# Side-chain swaps in a minibinder against RsmD

The target was the 16S rRNA (guanine(966)-N(2))-methyltransferase RsmD.

Target sequence: MRIVGGRHRGTALSAPKSRAVRPTSDRTREAVFNILAHGAAAIELEGARVLDLFAGTGALGLEALSRGARFCLFIDNSSEGRALVRHNVETLKATGAAKIWRRDATRLGDVAPMQPFDLVFADPPYGRGLGAAALASVLAGGWLAPGGIALLEESAEAEIAVPPGLAAVDRRVYGDTQLLFLKRED

Starting minibinder: QNVVDVPGFYKLLSSMDPEAAKSENAKKFLVAANDVVVKYLEETAGGSAAEKRAARRKMAAYIMYLLSEYFEDLDDDNADKLIDLLLKN

All structures and effects described here were predicted by computation, and none was measured.

## Tyr65 to Phe and Asp80 to Arg

The first candidate swapped the binder's Tyr65 to Phe and Asp80 to Arg, and was predicted to bind much worse. Tyr65, in helix 4, had rested against the target's Trp101, Pro113 and Met114, while Asp80, in helix 5, had formed a salt bridge with target Arg107. The candidate had no reliable placement. Losing the hydroxyl or turning attraction into repulsion could each have been responsible.

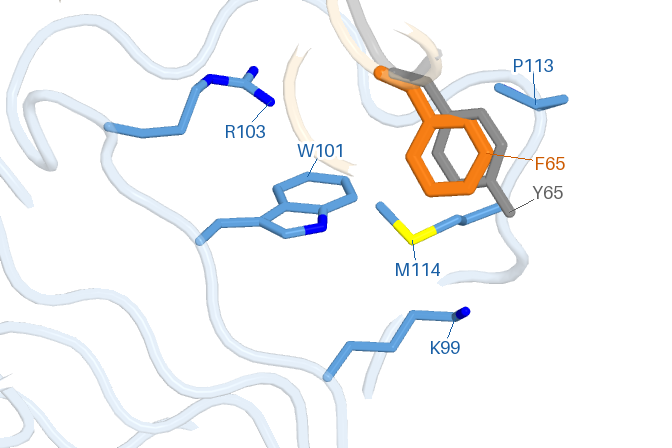
Tyr65 to Phe, overlaid on the parent pose near target Trp101, Pro113 and Met114, with the old side chain gray, the new one orange and target residues blue. Only one of the repeated predictions is pictured each time, with dashes for its possible hydrogen bonds; only those that persist from model to model count as bonds in the text.

## Tyr65 to Val

When Tyr65 alone was swapped to Val, computed binding went down sharply. No dependable pose emerged. Valine is hydrophobic but short, and probably could not span the target's Trp101, Pro113 and Met114 as the aromatic ring had.

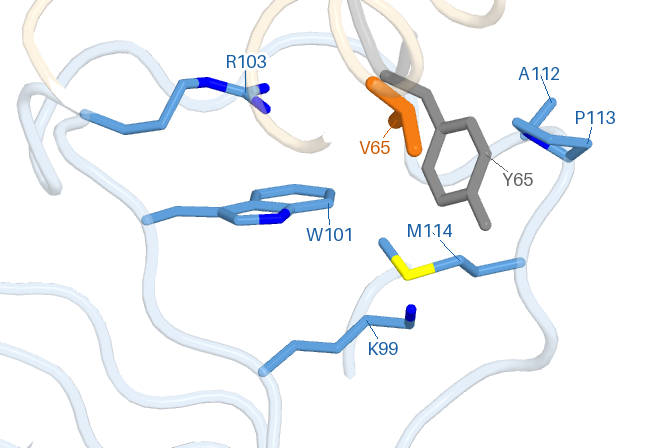
Tyr65 to Val, overlaid near target Trp101, Pro113 and Met114.

## Asp76 to Glu

Swapping Asp76 to Glu in helix 5 had a strongly negative predicted effect. The aspartate had lain against the target's Arg103 and Asp104, hydrogen-bonding to the latter's backbone, whereas the candidate's position was uncertain. The charge was unchanged, which suggested that one extra methylene spoiled a close fit.

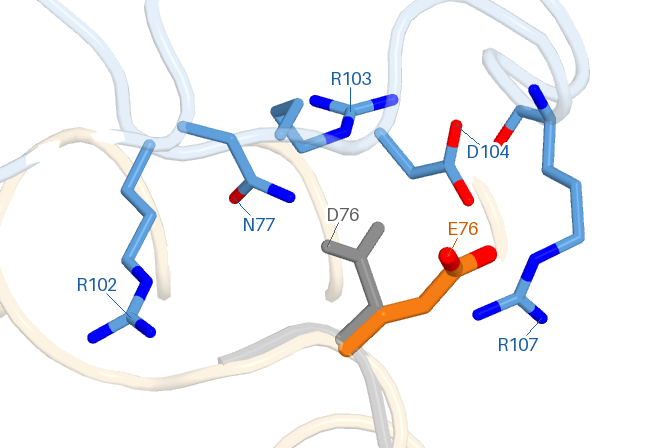
Asp76 to Glu, overlaid near target Arg103 and Asp104.

## Tyr65 to Phe and Ser68 to Asp

With Tyr65 to Phe and Ser68 to Asp together, predicted binding was far weaker. Ser68, in helix 4, had touched target Trp101 and hydrogen-bonded to target Arg103. No clear complex was obtained. Both candidates containing Phe65 had now fared badly, but neither tested it alone.

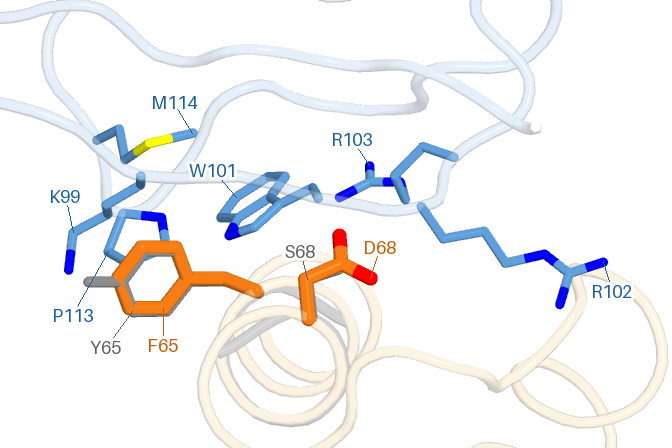
Tyr65 to Phe and Ser68 to Asp, overlaid near target Trp101, Arg103 and Pro113.

## Met64 to Phe

Swapping Met64 to Phe in helix 4 made the modelled interface deteriorate severely. Methionine had lain along the target's Arg103, and the candidate found no settled position. A rigid ring may have fitted less readily there than a flexible, unbranched chain.

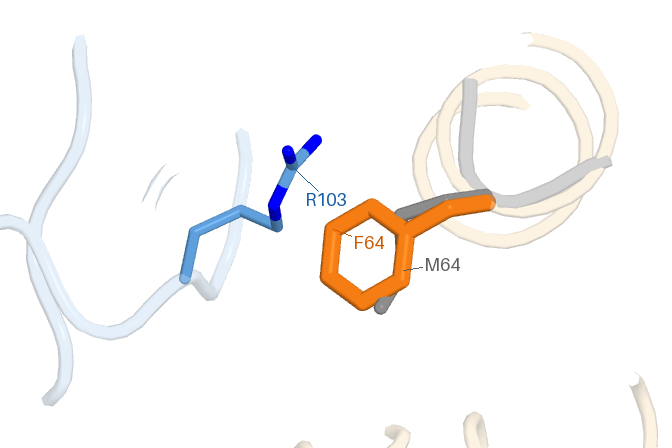
Met64 to Phe, overlaid beside target Arg103.

## Ser68 to Thr

The candidate with Ser68 to Thr was predicted to bind worse. Threonine still touched target Trp101 but lost the hydrogen bond to target Arg103, and the binder's Glu69 stopped packing against target Lys99. The added methyl group may have turned the hydroxyl away from its partner.

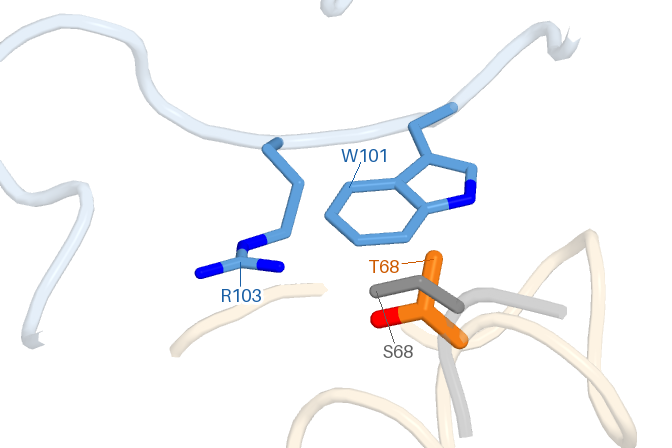
Ser68 to Thr beside target Trp101 and Arg103.

## Ser68 to Asp and Asp76 to Ser

Combining Ser68 to Asp with Asp76 to Ser sent computed binding steeply down. Both original residues had contacted the target's Arg103, and the candidate could not be placed with confidence. Removing the carboxylate at 76 was a plausible cause, although the swaps could not be separated.

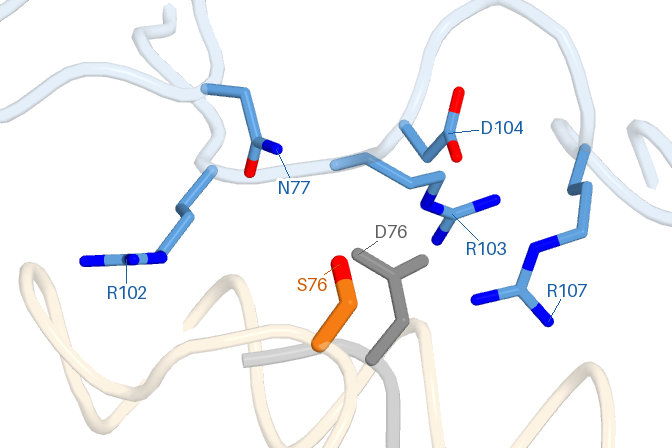
Asp76 to Ser near target Arg103 and Asp104.

## Glu69 to Arg and Asp77 to Glu

For Glu69 to Arg with Asp77 to Glu, the predicted effect was large and negative. Glu69, in helix 4, had formed a salt bridge with target Lys99 and a hydrogen bond to target Trp101. Asp77, in helix 5, had paired with target Arg107. The resulting pose was unreliable. Arginine might have repelled the lysine, though the longer acid at 77 could also have contributed.

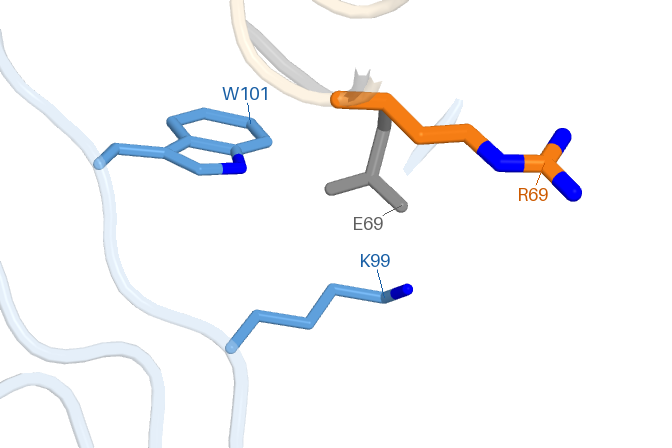
Glu69 to Arg, overlaid near target Lys99 and Trp101.

## Glu69 to Phe and Asp73 to Glu

A candidate carrying Glu69 to Phe and Asp73 to Glu was predicted to bind far worse. From the loop between helices 4 and 5, Asp73 had made a salt bridge with target Arg82 and a backbone hydrogen bond with target Arg102. No convincing pose remained. Phenylalanine could not replace Glu69's polar contacts, and lengthening residue 73 may have strained its pairing.

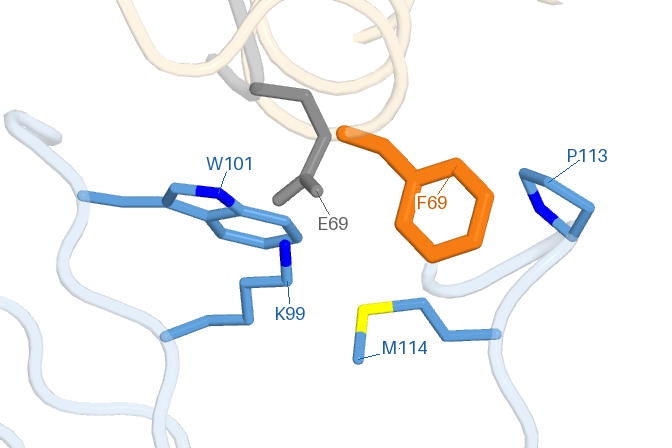
Glu69 to Phe near target Lys99 and Trp101.

## Leu74 to Arg and Asp75 to Asn

After the loop swaps Leu74 to Arg and Asp75 to Asn, predicted binding was much weaker. Both original residues had only grazed target Arg102, so their contacts did not explain why the pose became uncertain. Added positive charge near a basic surface, or an altered loop shape, might have been involved.

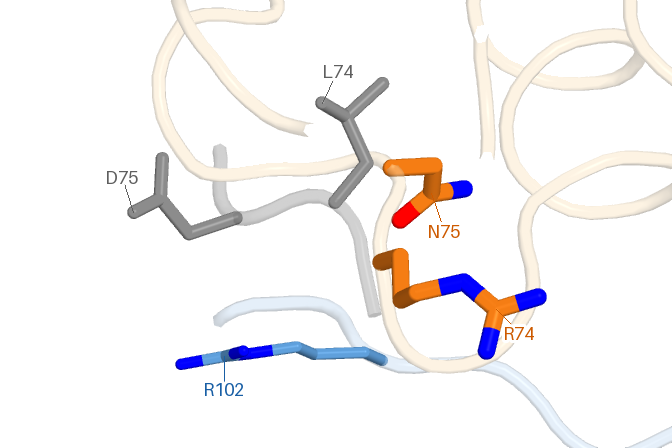
Leu74 to Arg and Asp75 to Asn, overlaid near target Arg102.

## Thr44 to Ser and Met64 to Arg

With Thr44 to Ser and Met64 to Arg, the modelled interface improved, and this candidate became the parent sequence. Position 44, in helix 3, had no lasting target contact before or after. Arg64 lay along target Arg103 as methionine had, despite their like charges, and the binder's Asp76 now sat close to the similarly charged target Asp104. Arginines can stack on one another, but these contacts did not clearly explain the gain or assign it to either swap.

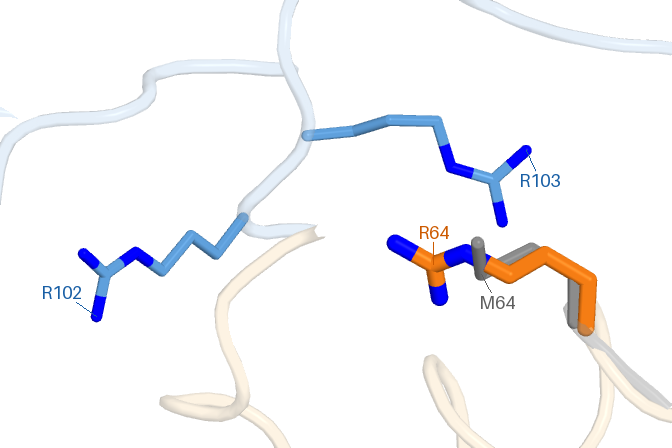
Met64 to Arg beside target Arg102 and Arg103.

## Tyr65 to Val

In the new parent sequence, Tyr65 to Val drove computed binding far down. Here the tyrosine had hydrogen-bonded to target Lys99 as well as covering target Trp101, Pro113 and Met114. Valine again gave no trustworthy pose, consistent with a need for the larger side chain.

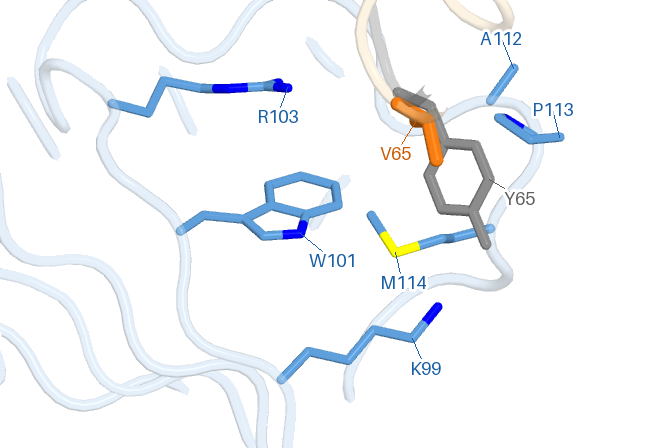
Tyr65 to Val, overlaid near target Lys99, Trp101, Pro113 and Met114.

## Tyr65 to Asn and Leu74 to Arg

Pairing Tyr65 to Asn with Leu74 to Arg made predicted binding much weaker. Asn65 still touched target Trp101 and gained hydrogen bonds to the target's Arg103 and the backbone of its Asp110, Val111 and Ala112. However, it lost tyrosine's contacts with target Lys99, Pro113 and Met114. Arg74, like leucine, only brushed target Arg102.

Elsewhere, the binder's Arg64 and Glu72 gained backbone hydrogen bonds, but its Glu69 lost the bond to target Trp101, its Asp76 left target Arg103, and its Asp77 lost the salt bridge to target Arg107. The new hydrogen bonds apparently did not compensate.

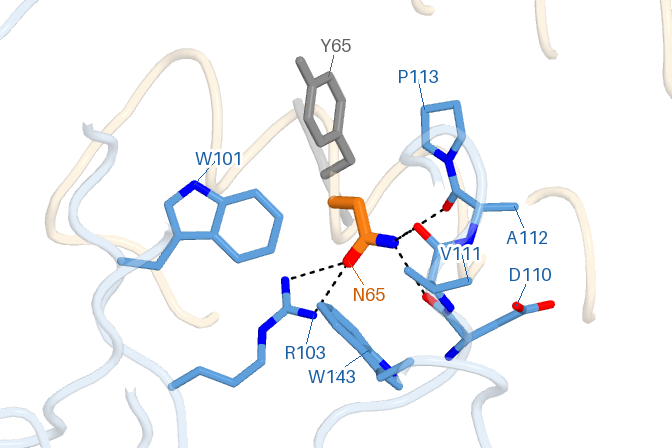
Tyr65 to Asn near target Trp101, Arg103 and Asp110 through Pro113.

## Glu69 to Gln

The single swap Glu69 to Gln caused the modelled interface to deteriorate greatly. No well-defined pose was found. Glutamine has nearly the same shape but cannot form the salt bridge with target Lys99. Together with the Arg and Phe candidates, this pointed to a need for negative charge here.

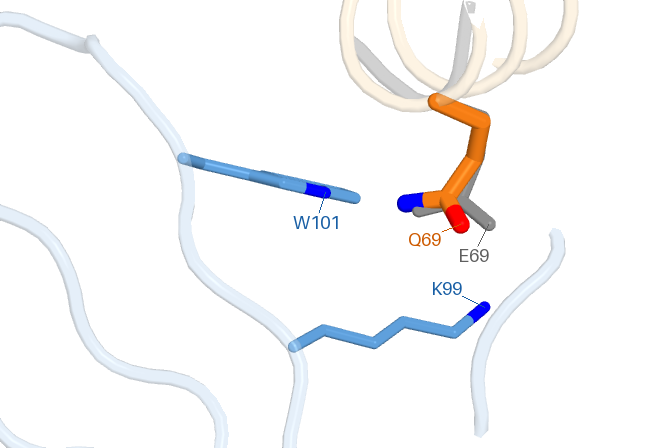
Glu69 to Gln, overlaid near target Lys99 and Trp101.

## Ala61 to Ser

With Ala61 to Ser in helix 4, computed binding went up, and the swap was carried forward. Alanine had simply rested against target Asp110, whereas serine hydrogen-bonded to the backbone of the target's Asp110 and Ala112. A small hydroxyl probably suited this loop because it satisfied exposed backbone groups while adding little bulk.

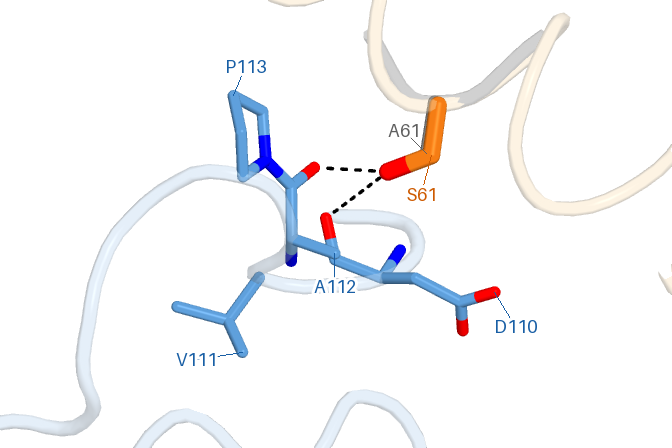
Ala61 to Ser beside target Asp110 through Pro113.

## Gly47 to Ala and Ser68 to Asp

The candidate with Gly47 to Ala and Ser68 to Asp was predicted to bind better, and became the parent sequence. Loop position 47 made no persistent target contact either way. Asp68 kept serine's contact with target Trp101 and replaced its hydrogen bond to target Arg103 with a salt bridge. The binder's Tyr62 also gained packing against target Ala112, and its Arg64 hydrogen-bonded to the backbone of target Arg102.

The salt bridge was the likeliest explanation, although Asp68 was not tested alone. Its earlier poor results may have reflected the accompanying swaps at 65 and 76, or the different parent sequence.

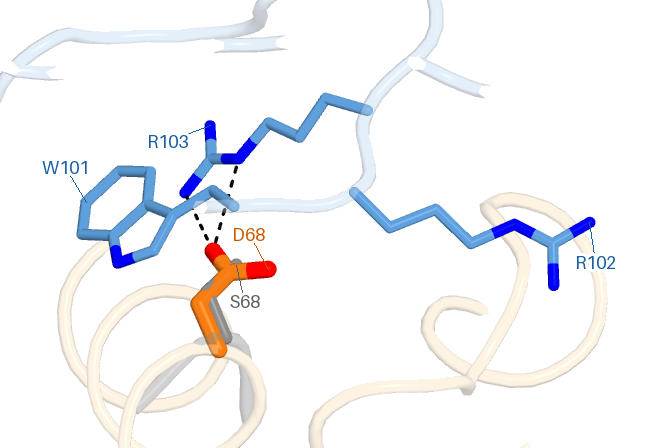
Ser68 to Asp beside target Trp101, Arg102 and Arg103.

## Arg64 to Met

Returning Arg64 to Met had a large negative predicted effect. Arginine had lain along target Arg103 and hydrogen-bonded to the backbone of target Arg102, a bond that methionine's side chain could not supply. The candidate lacked a credible pose. This swap isolated Arg64 as important in this parent sequence, even though methionine had been tolerated at the start.

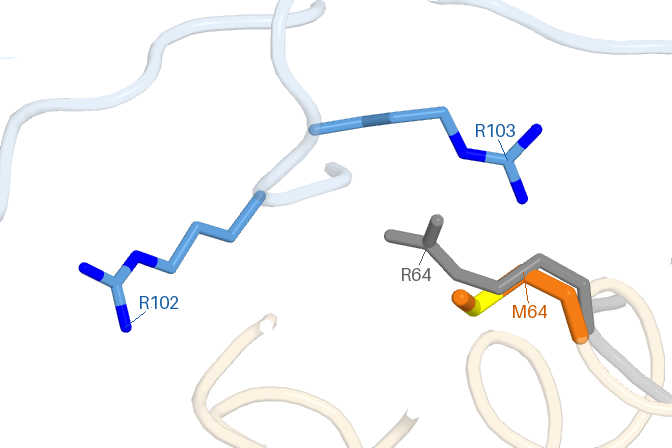
Arg64 to Met beside target Arg102 and Arg103.

## What the predictions favored for RsmD

The best design carried Thr44 to Ser, Gly47 to Ala, Ala61 to Ser, Met64 to Arg and Ser68 to Asp. It had a confidently modelled interface and was predicted to bind far better than the starting minibinder.

Final sequence: QNVVDVPGFYKLLSSMDPEAAKSENAKKFLVAANDVVVKYLEESAGASAAEKRAARRKMASYIRYLLDEYFEDLDDDNADKLIDLLLKN

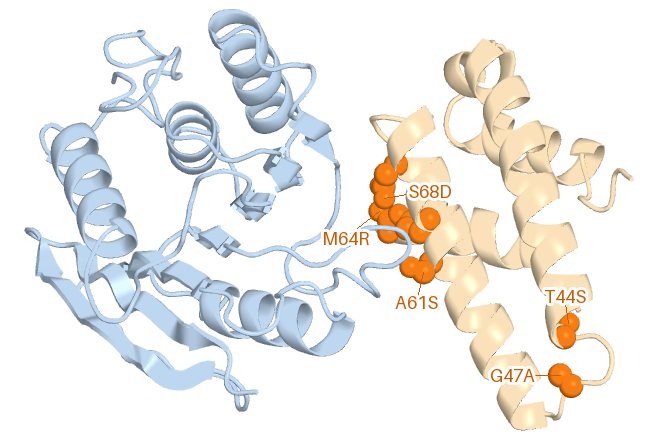
The final complex, with the target pale blue, the binder pale orange and side chains that differ from the start as orange spheres.

The predictions favored a binder with an aromatic center on helix 4: Tyr65 over the target's Trp101, Pro113 and Met114, with the binder's Tyr62 alongside. They also favored a small hydroxyl at 61 and a long, hydrogen-bonding arginine at 64, both reaching target backbone.

Around this center, acids met the target's basic residues. The binder's Asp68, Glu69, Glu72, Asp73 and Asp77 paired with the target's Arg103, Lys99, Arg86, Arg82 and Arg107, respectively. The binder's short Asp76 fitted against the backbone of target Asp104, and its Arg57 paired with target Asp110.

The changes to avoid in the binder were a smaller residue at 65, Phe or a return to Met at 64, Thr at 68, loss of the charge at 69, and a longer acid at 76. Swaps at 73, 74, 75, 77 and 80 were disfavored only in combinations, so their individual effects remained uncertain.